The target is the transcriptional repressor NrdR.

Target sequence: MHCPFCRHPDSRVVDSRTTDDGTSIRRRRQCPDCSRRFTTVETASLMVIKRSGVTEPFSRTKVISGVRKACQGRPVTEDALAQLGQRVEEAVRATGSAELTTHDVGLAILGPLQELDLVAYLRFASVYRAFDSLEDFEAAIAELREHRLPAERSGGGTCGTGTVPVPAGTAD

Starting binder: LKKLKKKYKKKLRKAAKADDFDEFNDIAFDFFGFDFDDDDDDEINRIILRFYNAQINEALRRQQRRRRRRQ

Predicted starting complex, target first:
Amino acid sequence: MHCPFCRHPDSRVVDSRTTDDGTSIRRRRQCPDCSRRFTTVETASLMVIKRSGVTEPFSRTKVISGVRKACQGRPVTEDALAQLGQRVEEAVRATGSAELTTHDVGLAILGPLQELDLVAYLRFASVYRAFDSLEDFEAAIAELREHRLPAERSGGGTCGTGTVPVPAGTAD
Amino acid sequence: LKKLKKKYKKKLRKAAKADDFDEFNDIAFDFFGFDFDDDDDDEINRIILRFYNAQINEALRRQQRRRRRRQ
Repeated sequence: MHCPFCRHPDSRVVDSRTTDDGTSIRRRRQCPDCSRRFTTVETASLMVIKRSGVTEPFSRTKVISGVRKACQGRPVTEDALAQLGQRVEEAVRATGSAELTTHDVGLAILGPLQELDLVAYLRFASVYRAFDSLEDFEAAIAELREHRLPAERSGGGTCGTGTVPVPAGTAD
Repeated sequence: LKKLKKKYKKKLRKAAKADDFDEFNDIAFDFFGFDFDDDDDDEINRIILRFYNAQINEALRRQQRRRRRRQ
């Protein structure tokens, strides 16, 4: 990295420490030419391989844009989309990979999106889980209902006072 | 660019009419997934969402019919 003061092409690391979340390295560097010190933050490179074969840096903004399209007509705020984008970036960087496919990014979106809006999740999941039939939509909906129920497997004889979990079957 | 968008719309409508999930999802992947940088075309998104909404709604109707059969 060039010295930001005199543009010398090199610098020496004189101290390093990992950031609080462990994802970055903060380094104190010293220019061998002008002797000035400066700080850099080094983060693992993360590239996205598009289906065309083109590689580009991971973009939180593109994640948010794609999810916004799936959320059209849904009661989802821009703040919620921004939080989702941050959570997705954290998840993909936690894998430790230097490169991901757009498919891998899409799969990483599904969990946070399920928490955000179930309809948008189903729209998005069809693409990234390769649903090939209506039965796949049915299976996905059934799985969501199973995970969303406040079911107590160990408390099978007692329902909560004044609140009824989703009953098994129709009206009775 | 305009010709590409028109081609996508035609392909999406054809795939939807044929219930060709593989072809439809393949085109939608480019639009949702980050390979398509321009998000100004609300009509492409509308075509995509109309198809997926129809599938979701029918899946919900099927599950409701199953619950009634358990009576």

All structures and binding effects described here come from computation, not measurement.

## Variant 1

Is a binder with glutamate in place of Phe32 and phenylalanine in place of Ile56 a downgrade from the starting design?

Prediction: Yes, a large downgrade, with no reliable pose. Phe32 had nestled against target Lys69, Ala70, Phe124 and Val127. A charge probably suits that greasy patch poorly, though neither mutation is tested alone.

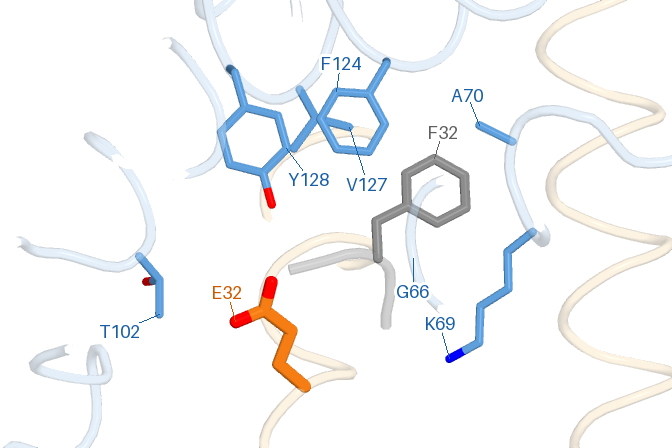
Glutamate in place of Phe32, overlaid on the earlier pose near target Phe124 and Val127 (old side chain gray, new orange, target blue). Only one of the repeated predictions is pictured each time, with dashes for its possible hydrogen bonds; the text follows the consensus of the predictions, so the two can differ.

## Variant 2

Is binding predicted to improve with methionine in place of binder Phe21 and valine in place of Leu60?

Prediction: No, it is about the same. Methionine keeps the ring's contacts with target Asp132, Ser133 and Phe137 and adds Phe131, while the shorter valine only grazes target Ile141.

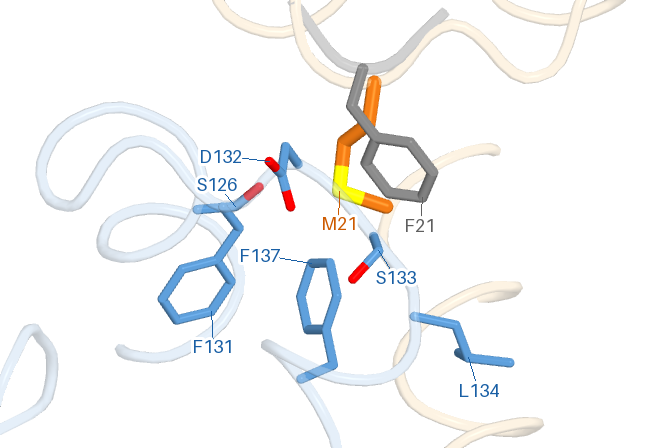
Methionine in place of Phe21, beside target Phe131 and Phe137.

## Variant 3

How does modelled affinity compare with valine in place of binder Phe32, tyrosine in place of Leu49, isoleucine in place of Gln55 and tyrosine in place of Arg70?

Prediction: It falls far short of the current lead, still the starting design. No dependable complex emerges. Losing Phe32's aromatic packing is again a plausible cause.

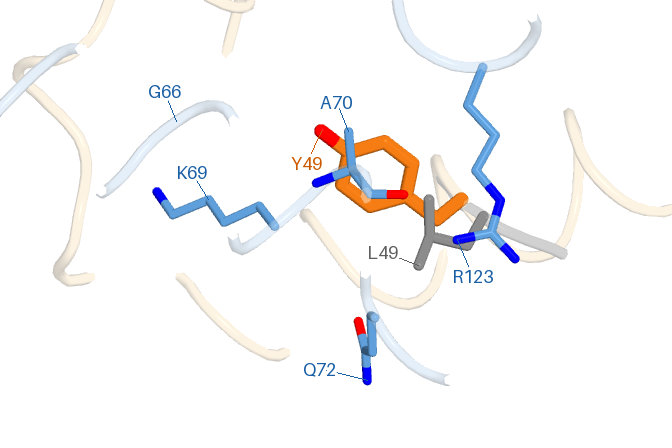
Tyrosine in place of Leu49, near target Gln72 and Arg123.

## Variant 4

Is the binder downgraded by glutamate in place of Asp26, tyrosine in place of Phe51, leucine in place of Gln55 and glutamine in place of Glu58?

Prediction: Yes, it is a downgrade. Binder Asn25 stops touching target Val127, but the mutated positions' contacts are unchanged, leaving the cause unclear.

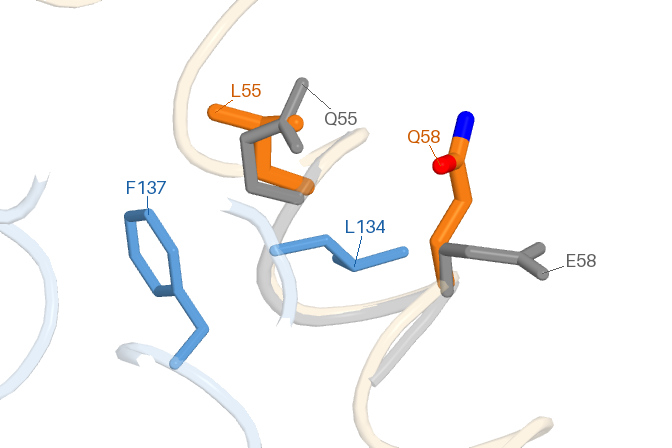
Leucine in place of Gln55 and glutamine in place of Glu58, beside target Leu134 and Phe137.

## Variant 5

Is better binding expected with glutamate in place of binder Asn25, threonine in place of Asp26, leucine in place of Phe34 and glutamate in place of Arg67?

Prediction: No, far worse, and the binder's placement becomes uncertain. Asn25 had hydrogen-bonded to target Ser126 and Phe131, Asp26 paired with target Arg51, and Phe34 lay against target Val63, Val105 and Ile109. Disrupting any of these could matter.

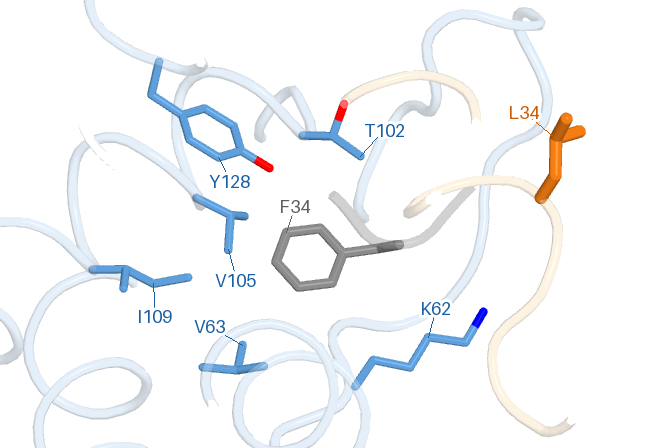
Leucine in place of Phe34, overlaid on the earlier pose near target Val63 and Val105.

## Variant 6

How does a binder with tyrosine in place of Phe29 and glutamate in place of Asp35 compare in computed affinity?

Prediction: It outperforms the current lead and replaces it. Tyrosine keeps the ring's packing and adds hydrogen bonds to target Thr102 and the His103 backbone. Aspartate only rested on target Lys50, whereas the longer glutamate also hydrogen-bonds with target Lys50, Arg51 and Thr102. Either mutation may be responsible.

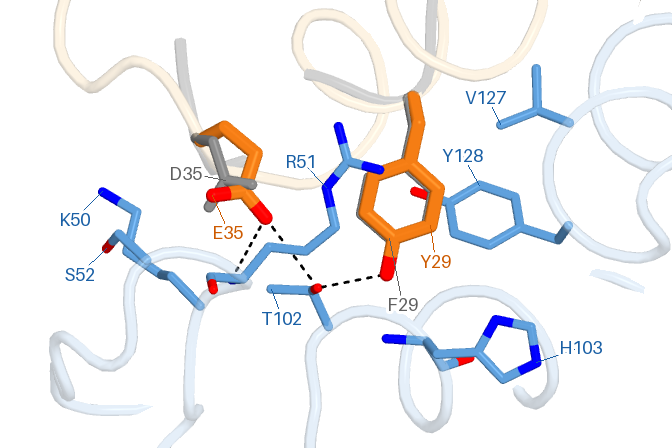
Tyrosine in place of Phe29 and glutamate in place of Asp35, near target Arg51, Thr102 and His103.

## Variant 7

Should arginine in place of binder Glu35 be considered a downgrade?

Prediction: Yes, a severe one, without a trustworthy pose. Glutamate sat beside target Lys50 and Arg51, so arginine plausibly meets repulsion while sacrificing hydrogen bonds.

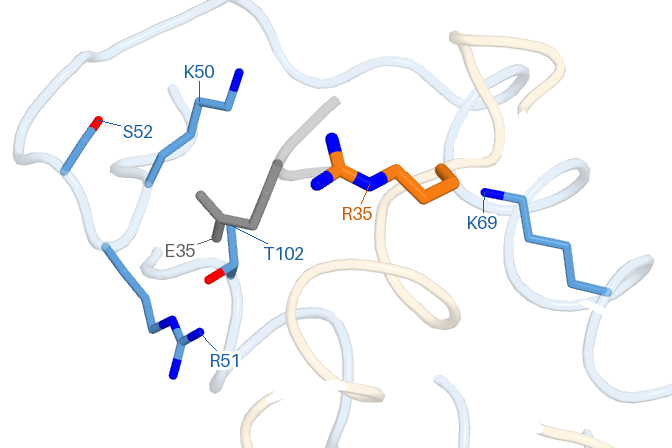
Arginine in place of Glu35, overlaid on the earlier pose near target Lys50 and Arg51.

## Variant 8

Does modelled binding improve with tyrosine in place of binder Asp39, arginine in place of Ala59, phenylalanine in place of Leu60 and lysine in place of Arg66?

Prediction: No, it is much worse, with no convincing pose. Ala59 had fitted against target Phe137 and Glu138, and Leu60 against target Ile141, so larger side chains may crowd that helix.

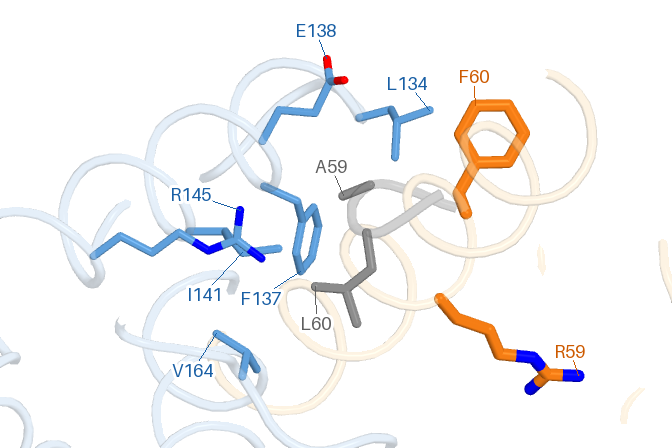
Arginine in place of Ala59 and phenylalanine in place of Leu60, overlaid on the earlier pose near target Phe137 and Ile141.

## Variant 9

How does aspartate in place of binder Asn45 affect predicted affinity?

Prediction: It closely matches the current lead and is not kept. Hydrogen bonds to target Gln72 and the Lys69 backbone give way to a salt bridge with Lys69, apparently an even trade.

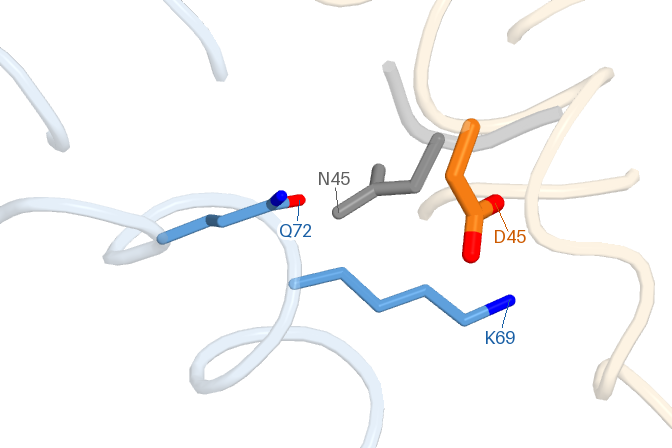
Aspartate in place of Asn45, beside target Lys69 and Gln72.

## Variant 10

Is a binder with serine in place of Asp22, lysine in place of Asp30, arginine in place of Glu35 and isoleucine in place of Arg66 a downgrade?

Prediction: Yes, a downgrade. Positions 30 and 66 lose their salt bridges to target Arg51 and Glu138, respectively, and position 35 loses its hydrogen bonds. Poorer charge matching is a likely explanation.

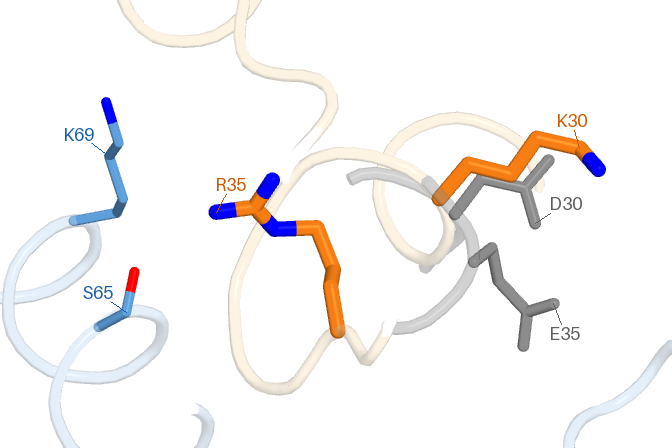
Arginine in place of Glu35 and lysine in place of Asp30, with target Ser65 and Lys69 and the old binder overlaid on the new pose.

## Variant 11

Is tighter binding expected with glycine in place of binder Asp26, valine in place of Tyr29, tryptophan in place of Phe34 and lysine in place of Glu58?

Prediction: No, far weaker. Glycine gives up the salt bridge to target Arg51, and valine loses target Arg51, Thr102 and His103. Tryptophan reaches further, to target Val48 and Glu56, but apparently does not compensate.

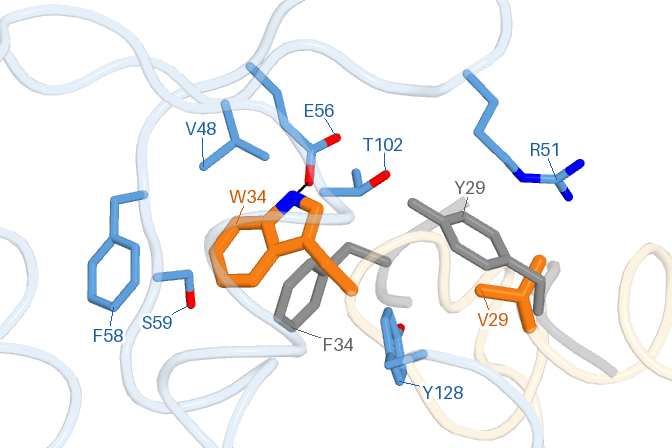
Tryptophan in place of Phe34 and valine in place of Tyr29, near target Glu56 and Tyr128.

## Variant 12

How does alanine in place of binder Leu49 compare in modelled affinity?

Prediction: It outperforms the current lead and is carried forward. Leucine touched target Gln72 and Arg123; alanine touches only Gln72, against which binder Asn45 now also settles. Less bulk may let the helix seat better, though the contacts do not clearly explain the gain.

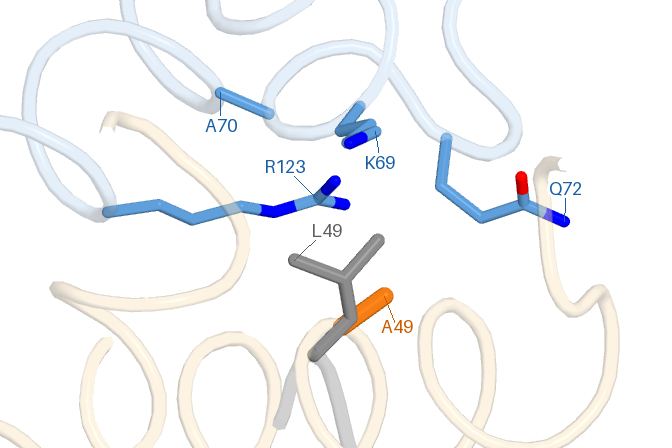
Alanine in place of Leu49, near target Gln72 and Arg123.

## Variant 13

Is the binder downgraded by alanine in place of Glu35, methionine in place of Phe36, phenylalanine in place of Tyr52 and lysine in place of Ile56?

Prediction: Yes, heavily, and it cannot be placed reliably. Ile56 had leaned on target Leu122 and Phe137, nonpolar neighbours that probably disfavor lysine. Tyr52, which lay along target Arg123 and Ser126, also loses its hydroxyl.

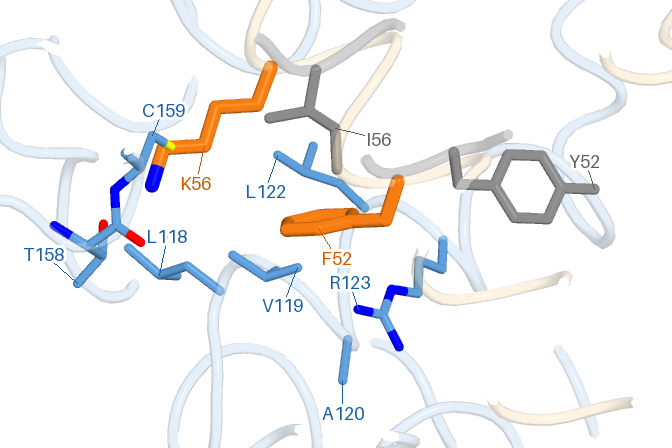
Phenylalanine in place of Tyr52 and lysine in place of Ile56, overlaid on the earlier pose near target Leu122 and Arg123.

## Variant 14

Does computed binding improve with glutamate in place of both binder Asp26 and Asp40?

Prediction: No, it is worse. Position 40, previously unengaged, gains a salt bridge to target Arg68. Position 26 keeps its bridge to target Arg51 but loses its backbone hydrogen bond there. Together with variant 4, this suggests aspartate fits better at 26.

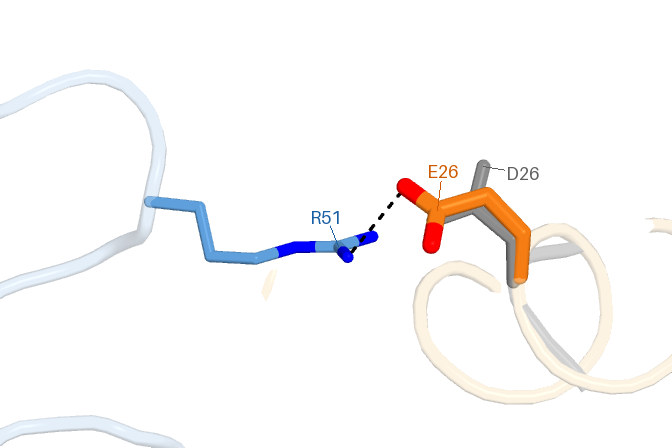
Glutamate in place of Asp26, beside target Arg51.

## Variant 15

How does predicted affinity compare with tyrosine in place of both binder Phe31 and Phe34, glutamate in place of Asp40 and aspartate in place of Arg46?

Prediction: This variant outperforms the current lead and takes over. In the outgoing lead, Phe34 only brushed target Lys50. Tyrosine sits among target Val48, Lys50, Glu56, Lys62 and Thr102 and hydrogen-bonds to the Ser59 backbone. Binder Tyr31 and Glu40 gain packing against target Lys69, while position 46 remains peripheral. No single mutation can be credited.

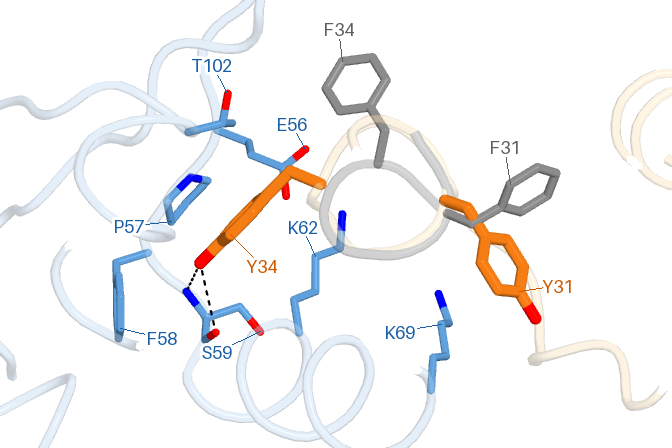
Tyrosine in place of Phe31 and Phe34, near target Ser59, Lys62 and Lys69.

## Variant 16

Is a binder with aspartate in place of Asn45 and leucine in place of Gln55 a downgrade?

Prediction: Yes, a large one. Both positions keep their target partners, Gln72 and Phe137, so local contacts do not explain it. Farther away, binder Asp26 loses its backbone hydrogen bond to target Arg51, and binder Tyr29 its packing against target Thr102 and His103.

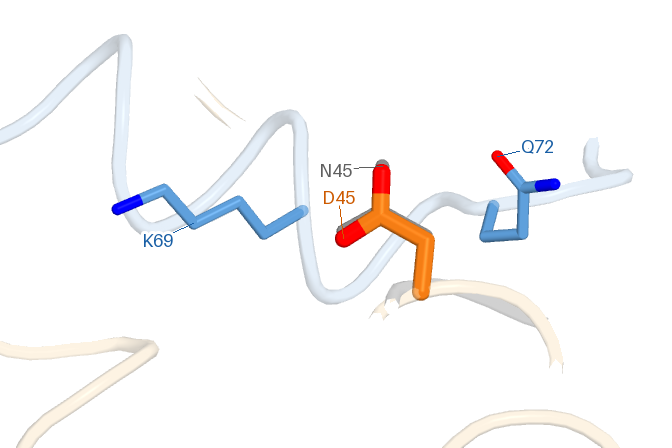
Aspartate in place of Asn45, near target Lys69 and Gln72.

## Which design ranks highest?

Variant 15 is predicted to bind far better than the starting design. It combines the mutations of variants 6, 12 and 15.

Final binder: LKKLKKKYKKKLRKAAKADDFDEFNDIAYDYFGYEFDDDEDDEINDIIARFYNAQINEALRRQQRRRRRRQ

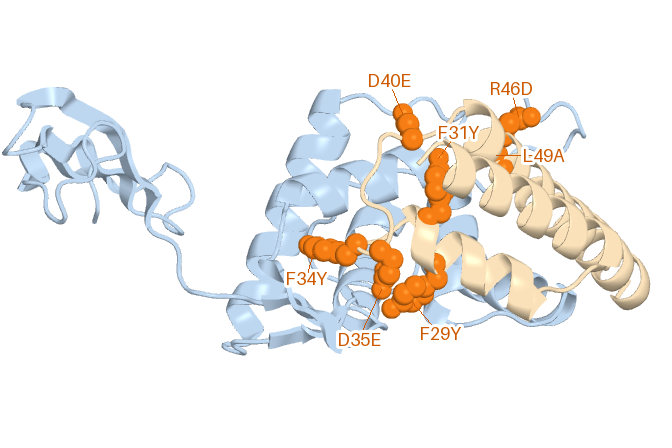
The final complex, with the target pale blue, the binder pale orange and side chains that differ from the start as orange spheres.

## What does NrdR want from a binder?

The predictions favor aromatic side chains along the binder's second helix and following loop: phenylalanine at 32 against target Phe124 and Val127, and tyrosines at 29 and 34, which combine packing with hydrogen bonds. They favor binder Asn25 for bonding to the target backbone, and acidic Asp26, Asp30 and Glu35 around target Lys50 and Arg51.

On the binder's third helix, they favor a small residue at 49, Tyr52 and nonpolar Ile56 and Ala59 against target Phe137, and arginines at 62 and 66 facing target Glu138.

The clearest predicted liability is arginine at binder position 35. Combined mutations also argue, less firmly, against removing the rings at 29 or 32, replacing Asp26 or Gln55, putting a charge at 56, or adding bulk at 59 and 60.